# Mutating a nanobody against a Photobacterium carrier domain-containing protein

The target is a carrier domain-containing protein from Photobacterium.

Target sequence: MKGSTMNKAEIINELCQYLETEVEDFCRETHLDTSFSRLGLDSMGHVQLSAILEKHTGQEIDPTLGFDYPTINSLINHLFSTAEEPANAL

Starting nanobody, numbered sequentially along the chain: QVQLVESGGGLVQAGGSLRLSCAASGSIDGFLVMGWYRQAPGKQRELVAAIFFDGGTIYADSVKGRFTLSRDNAKNTVYLQMNSLKPEDTAVYYCNVYIRSKYWGQGTQVTVSS

Modelled complex:
């Protein structure tokens, strides 16, 4: 476990496990930067993404967040931007 | 490009009802999600209810069973029927829509007196 409260690998794994059950051709090796819209994710999928993020962060997550950060990597970068990056990281 | 016009707010006694409307001007063809957020004084904005492109709806737990989101079949209008209102529902209510970016209305005040 990292020295922070961040569980990046665990969050990525759970997001991918969910998408593998809901998105027919999902491939975690190639789709981390593919938009949820292009993957065909529906409204329940967006709600479930937010629930997974809430479970791991302990924070209230807007169920529409996946429209602002429309890929697994962009969601993860958003969530971890303040906790893992140096103060001057851009 | 898209303007959102909210209406229907006001002052109401606890237990009463209000119906908020949000009409979009301009094209919202291909919208991904539309809905309502609210912000009470000193609190962060929170999602109240939303409708997705596929017709799915979500509600905040605090309003489930009391609020109903609906769309006008003819046009770009979303309604929020608010029943059994409580003082805790007092807030500015904002409509929003997401197409390629978020668009927000200017807000409508809802005040529920005890």
């Amino acid at each position: 476990m990292k020295g922070s409260t961040m569980n990046k690998a665990e969050i990525i794994n759970e997001l991918c496990q969910y998408l593998e059950t809901e998105v027919e051709d999902f491939c975690r090796e190639t789709h981390l930067d593919t938009s949820f819209s292009r993957l065909g994710l529906d409204s329940m999928g967006h709600v479930q993404l937010s629930a997974i993020l809430e479970k791991h962060t302990g924070q209230e997550i807007d169920p529409t967040l996946g429209f602002d950060y429309p890929t697994i990597n962009s969601l993860i970068n958003h969530l971890f931007s303040t906790a893992e990056e140096p103060a001057n990281a851009l | 490009q898209v303007q959102l016009v909210e209406s229907g707010g006001g002052l109401v006694q606890a237990g009463g009802s209000l119906r908020l409307s949000c009409a979009a001007s301009g094209s919202i063809d291909g919208f991904l999600v539309m809905g309502w957020y609210r912000q009470a004084p000193g609190k962060q904005r929170e999602l109240v209810a939303a409708i997705f492109f596929d017709g799915g709806t979500i509600y905040a737990d605090s309003v489930k069973g009391r609020f109903t989101l609906s769309r006008d079949n003819a046009k770009n209008t979303v309604y929020l029927q608010m029943n059994s209102l409580k003082p805790e529902d007092t807030a500015v209510y904002y409509c929003n829509v997401y197409i390629r970016s978020k668009y927000w209305g200017q807000g409508t005040q809802v005040t529920v007196s005890s």

All structures and binding effects described here come from computation rather than measurement.

## F52S

Is the F52S variant predicted to be a stronger binder than the starting nanobody?

No, it is predicted to be much weaker. In the starting design, the first template, Phe52 of CDR2 rests against the target's Ser43, His46 and Phe67. With serine there, the nanobody has no reliable pose. A small polar side chain probably cannot cover the surface that the ring does.

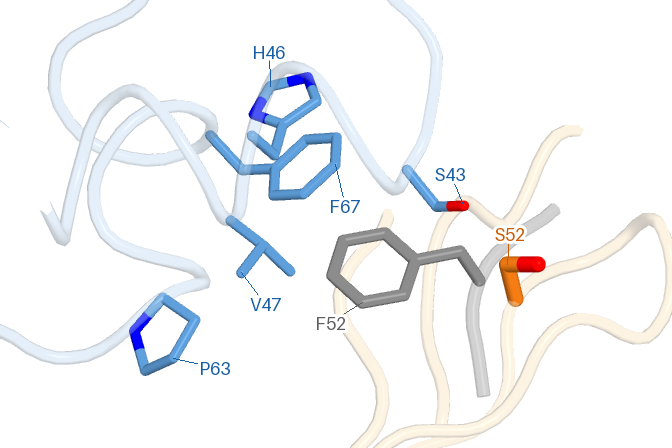
F52S overlaid on the template's pose near Ser43, His46 and Phe67, with the old side chain gray, the new one orange and target residues blue. The close-ups each come from a single predicted structure, whose polar contacts are dashed; the description keeps to bonds found in a majority of the models.

## F53I

What is the expected binding outcome of F53I relative to the template?

Binding is predicted to be impaired. The nanobody's Phe53, also in CDR2, only grazes the target's Leu41 and Asp42, yet isoleucine leaves the model without a dependable pose. Such light contacts do not explain the loss, though a branched side chain might shape the loop differently from a flat ring.

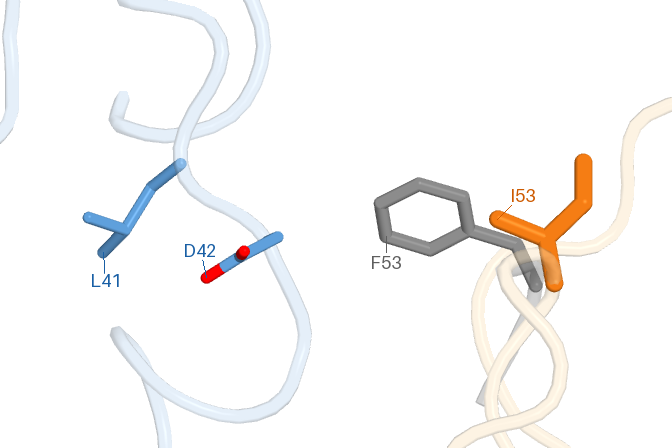
F53I with the target's Leu41 and Asp42.

## L32K

Is L32K predicted to be a gain-of-affinity mutation?

Yes, predicted affinity improves, and this variant becomes the template. Leu32 in CDR1 lies against the target's Phe67, and Lys32 does the same, so the contacts alone do not account for the gain. Lysine's hydrocarbon stem can preserve the packing, while its charged tip may suit an aromatic face or this generally acidic target.

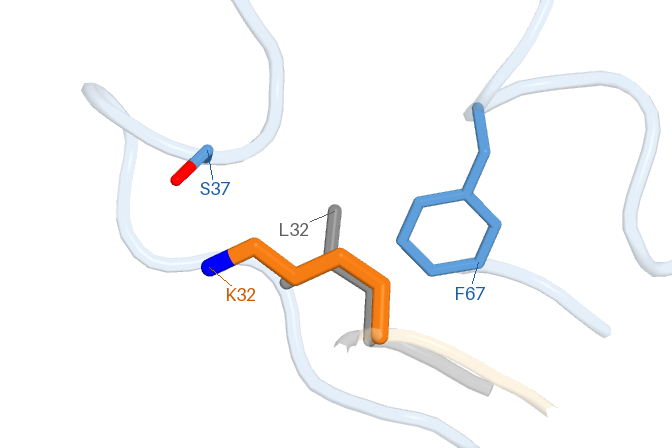
L32K with the target's Ser37 and Phe67.

## F52M

Is the F52M variant expected to bind less well than the template?

Yes, weaker binding is predicted. The nanobody's Met52 keeps the contacts with the target's Ser43 and Phe67 but loses His46. Elsewhere, the nanobody's Phe53 settles against Asp42 and its Tyr98 gains a hydrogen bond to Asp68, without making up the difference. Methionine holds a pose where serine does not, which suggests that hydrophobic bulk helps here and a rigid ring fits better still.

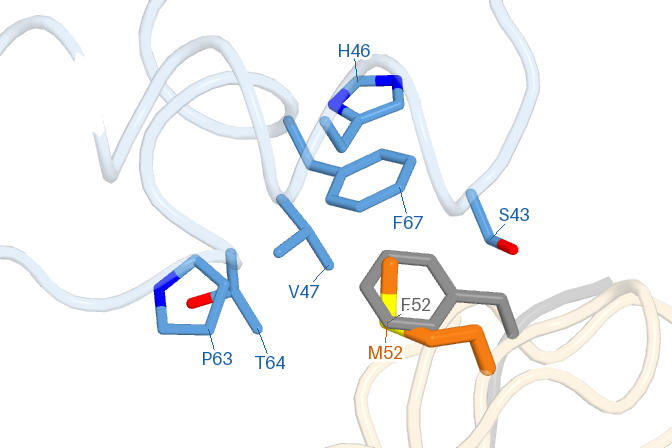
F52M with target residues including Ser43, His46 and Phe67.

## Y98D

Does the Y98D variant come out as a stronger binder in the prediction?

No, it is modelled as far weaker. Tyr98 in CDR3 leans on the target's Phe67 and hydrogen-bonds to its backbone. With aspartate, no convincing complex emerges. The mutation removes a ring and brings a negative charge near the target's Asp68, and either could be responsible.

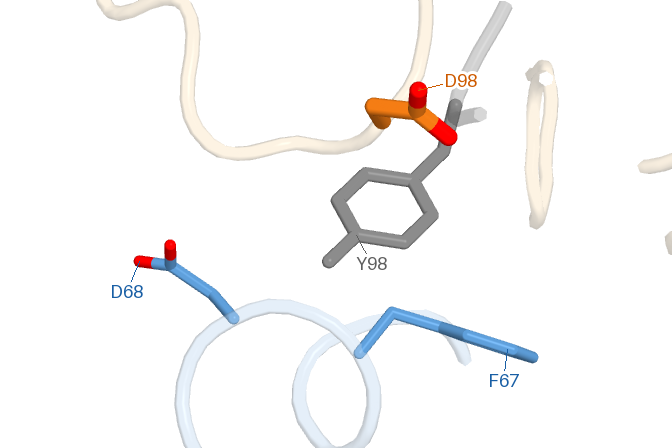
Y98D with the target's Phe67 and Asp68.

## D54Y

How is D54Y expected to bind relative to the template?

Binding is expected to be severely impaired. Asp54 in CDR2 sits close to the target's Asp42, a pairing of like charges, but it also nestles against Ser43 and hydrogen-bonds to both its side chain and its backbone. Tyrosine removes the charge, yet the variant has no trustworthy pose. The short carboxylate's hydrogen bonds appear to be worth more than any repulsion costs.

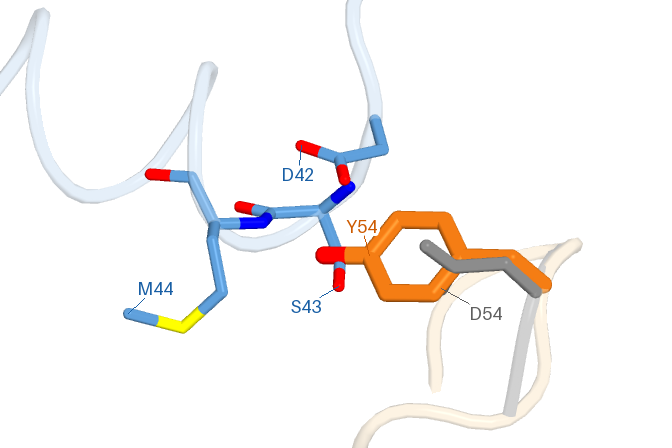
D54Y overlaid on the template's pose, with the target's Asp42, Ser43 and Met44.

## F52W and D54M

Do F52W and D54M together bring a predicted gain in affinity?

No, they sharply reduce predicted affinity, and the pose becomes uncertain. Tryptophan puts a larger ring where the nanobody's Phe52 meets the target's Ser43, His46 and Phe67. Methionine cannot reproduce Asp54's hydrogen bonds to Ser43. Since losing Asp54 could be enough by itself, this variant does not show whether tryptophan fits at position 52.

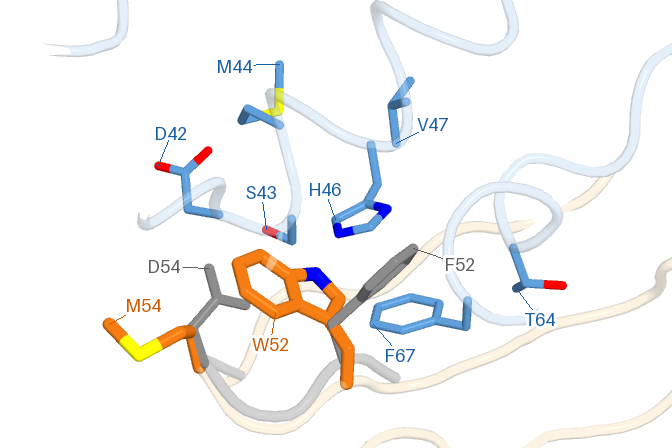
F52W and D54M overlaid on the template's pose, with target residues including Asp42, Ser43, His46 and Phe67.

## F53I and Y98K

Is weaker binding predicted for F53I combined with Y98K?

Yes, this variant is expected to bind less well than the template. The nanobody's Ile53 makes no lasting contact, whereas Phe53 brushes the target's Leu41, Asp42 and Phe67. In CDR3, Lys98 gives up tyrosine's packing and backbone hydrogen bond at Phe67. Instead, it touches and hydrogen-bonds to Thr64 and forms a salt bridge with Asp68. Those contacts look favorable, but F53I is already unfavorable alone, so lysine's own effect remains unclear.

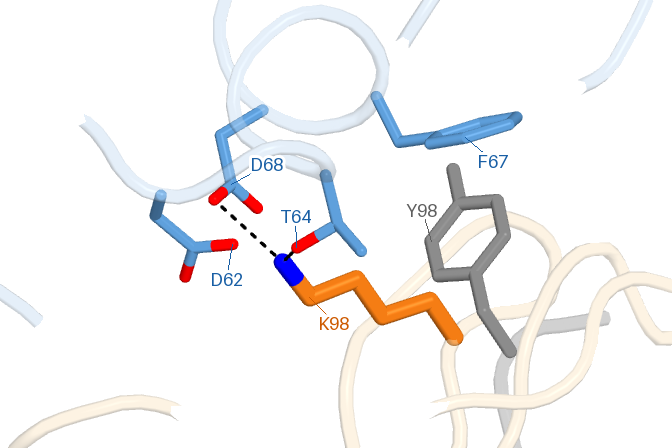
Y98K with the target's Asp62, Thr64, Phe67 and Asp68.

## G56V and Y98H

Is the variant carrying G56V and Y98H a stronger binder in the model?

Yes, it is modelled as stronger, and both mutations enter the template. In CDR2, Gly56 hardly reaches the target's Ser43, while valine supplies a side chain that rests on it. His98 keeps a ring against Phe67 and also touches Asp68, though tyrosine's backbone hydrogen bond is absent from this model. The nanobody's Phe53 gains packing on Asp42, and its Phe52 loses touch with His46. Closer packing around Asp42 and Ser43 may help, but neither mutation can be credited separately.

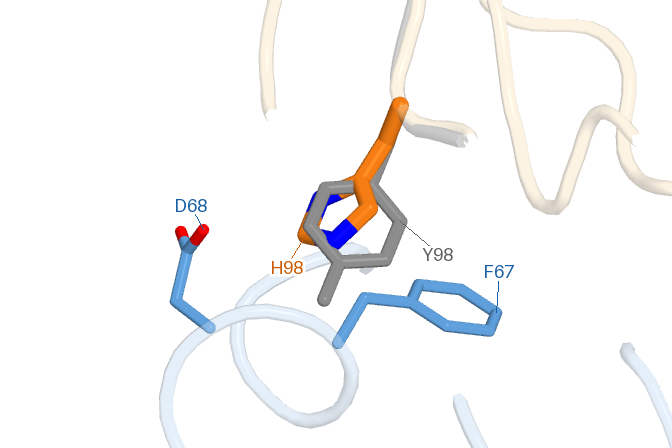
Y98H with the target's Phe67 and Asp68.

## K102R

What binding outcome is expected for K102R compared with the template?

Binding is predicted to improve, and the template now takes on Arg102. Lys102 in CDR3 already lies against the target's Asp68 and forms a salt bridge with it. Arginine retains both interactions and adds hydrogen bonds to the side chain and backbone of Thr64, while the nanobody's His98 stops packing on Asp68. The gain plausibly comes from arginine's broad guanidinium group, which can serve several partners at once.

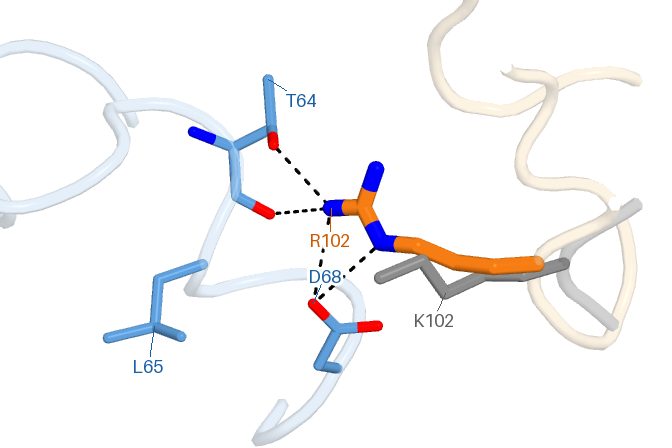
K102R with the target's Thr64, Leu65 and Asp68.

## D54W

Does D54W count as a gain-of-affinity mutation in the prediction?

No, predicted affinity drops steeply. The nanobody's Asp54 makes two kinds of hydrogen bond to the target's Ser43, and with tryptophan no credible pose remains. Ser43 lies at the start of a helix, where exposed backbone NH groups typically welcome a small acceptor. A bulky indole cannot play that part.

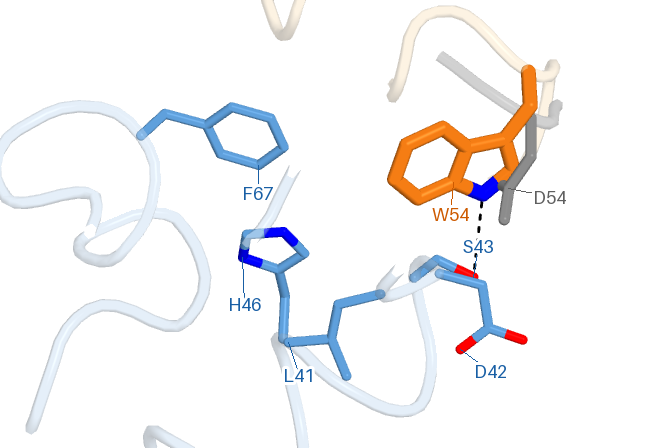
D54W with target residues including Asp42, Ser43 and His46.

## S101T

Would the S101T variant be expected to bind more weakly than the template?

No, comparable binding is predicted, and the template keeps its serine. Neither serine nor threonine at this CDR3 position makes sustained contact with the target. The extra methyl group apparently has nothing to engage or disturb, even next to the nanobody's Arg102.

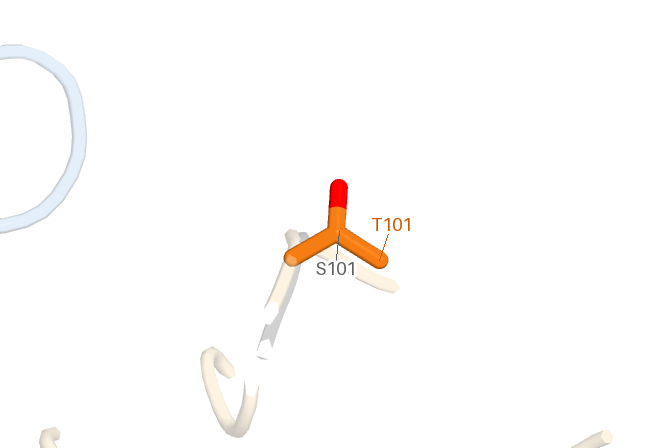
S101T, with no target residue close enough to be drawn.

## D54K

Is the D54K variant computed to be a stronger binder?

No, it is computed to be far weaker. Reversing the charge might seem to suit the target's nearby Asp42, but the nanobody's Lys54 finds no stable partner. Aspartate's hydrogen bonds and packing at Ser43 disappear, and the neighboring Phe53 loses its contacts with the target's Asp42 and Phe67. Lysine cannot accept those hydrogen bonds, which may be what holds this part of CDR2 in place.

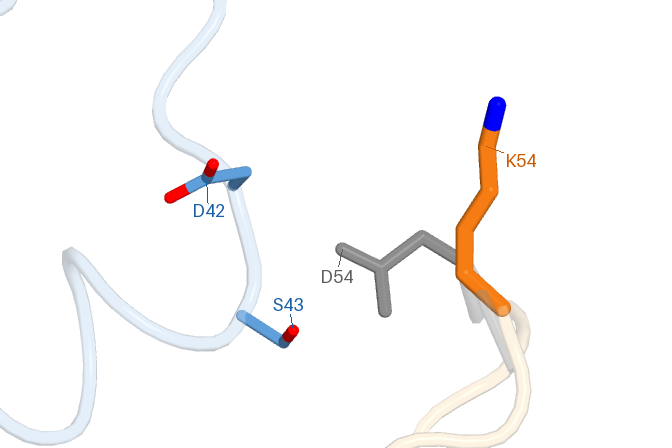
D54K with the target's Asp42 and Ser43.

## F53Y and R102H

What is the expected outcome of F53Y with R102H relative to the template?

Predicted binding is impaired by a wide margin. The nanobody's Phe53 packs against the target's Asp42 and Phe67, whereas Tyr53 only skims Leu41, Asp42 and Ser43. His102, shorter than arginine and mostly neutral, hydrogen-bonds to Asp68 but loses the salt bridge, the packing and both bonds to Thr64.

The nanobody's Asp54 also loses its packing and backbone hydrogen bond at Ser43. New contacts from Val56 to the target's Met44 and from His98 to Asp68 do not compensate. Both loops seem to suffer, and the two mutations' shares cannot be separated.

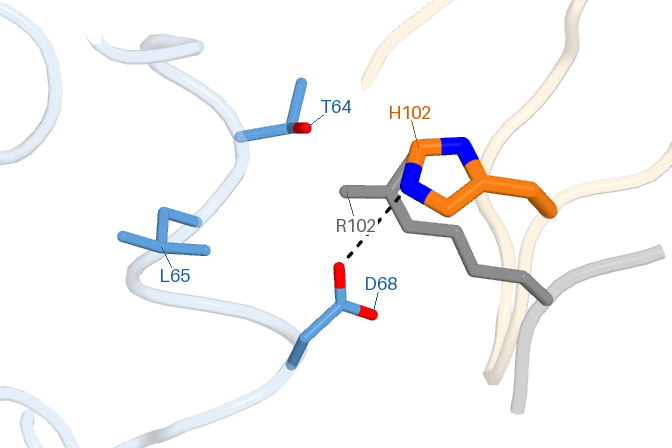
R102H with the target's Thr64, Leu65 and Asp68.

## D54A and R102D

Is the pairing of D54A and R102D predicted to raise affinity?

No, it greatly reduces predicted affinity and leaves no well-defined pose. Alanine at the nanobody's position 54 lacks the carboxylate that bonds to the target's Ser43. Aspartate at 102 replaces arginine's bonds to Thr64 and salt bridge to Asp68 with a charge likely to repel Asp68. Either change could account for the result.

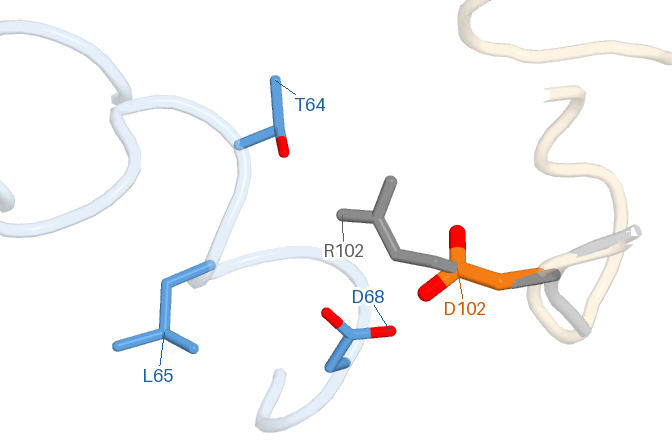
R102D overlaid on the template's pose, with the target's Thr64, Leu65 and Asp68.

## F52T and V56T

Is the variant with F52T and V56T predicted to bind less well than the template?

Yes, much weaker binding is expected, with no reliable placement on the target. In this template, the nanobody's Phe52 contacts the target's Ser43, Val47 and Phe67, and Val56 rests on Ser43. Threonine shrinks the first side chain and makes both more polar. The F52S result points to the missing ring as a likely cause, but V56T is not tested alone.

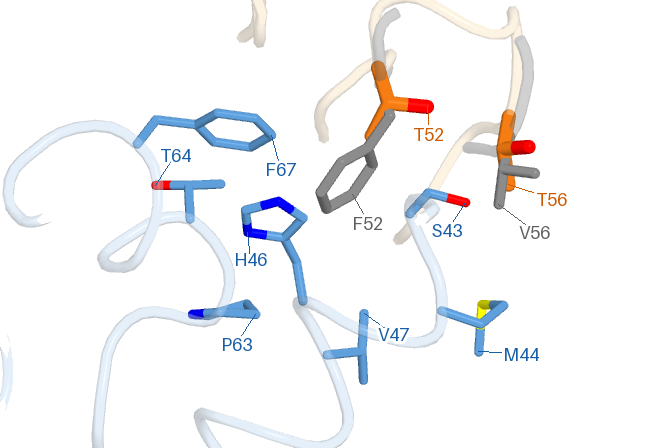
F52T and V56T overlaid on the template's pose, with target residues including Ser43, Val47 and Phe67.

## The design with L32K, G56V, Y98H and K102R

The best design overall carries these four mutations. It is predicted to bind far better than the starting nanobody, and its interface is modelled with confidence.

Final sequence: QVQLVESGGGLVQAGGSLRLSCAASGSIDGFKVMGWYRQAPGKQRELVAAIFFDGVTIYADSVKGRFTLSRDNAKNTVYLQMNSLKPEDTAVYYCNVHIRSRYWGQGTQVTVSS

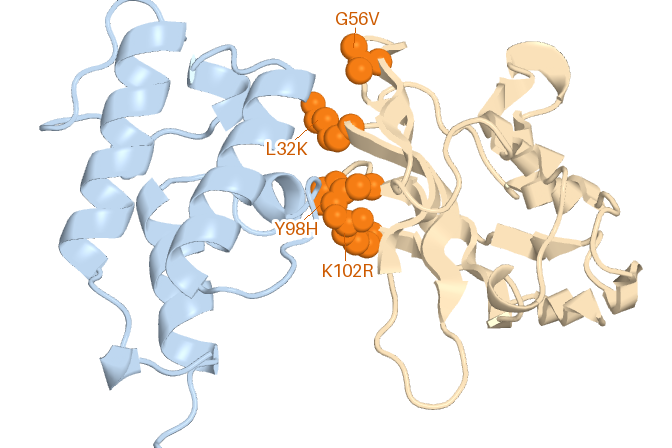
The whole final complex, with the target pale blue, the nanobody pale orange and the side chains that differ from the start as orange spheres.

## What does this target want from a binder?

The predictions favor close packing around the target's Phe67, supplied by the nanobody's Lys32, Val33, Phe52, Phe53 and His98. Phenylalanine is preferred over the alternatives tried at 52 and 53. Position 98 accommodates a tyrosine or histidine ring, and in the final model His98 also hydrogen-bonds to Phe67's backbone.

On either side, the predictions favor specific polar partners. The target's Ser43 calls for the short hydrogen-bond acceptor Asp54, despite the nearby Asp42, with Val56 packing alongside. The target's Thr64 and Asp68 are best served by a long, positive donor, Arg102. The nanobody's Tyr37 hydrogen-bonds to Asp62 and Thr64, and its Leu47 and Ile58 cover Pro63, although these positions are not varied.

The models argue against small polar residues at 52, acidic residues facing Asp68, and replacing Asp54, since every variant that lacks it is predicted to bind far more weakly.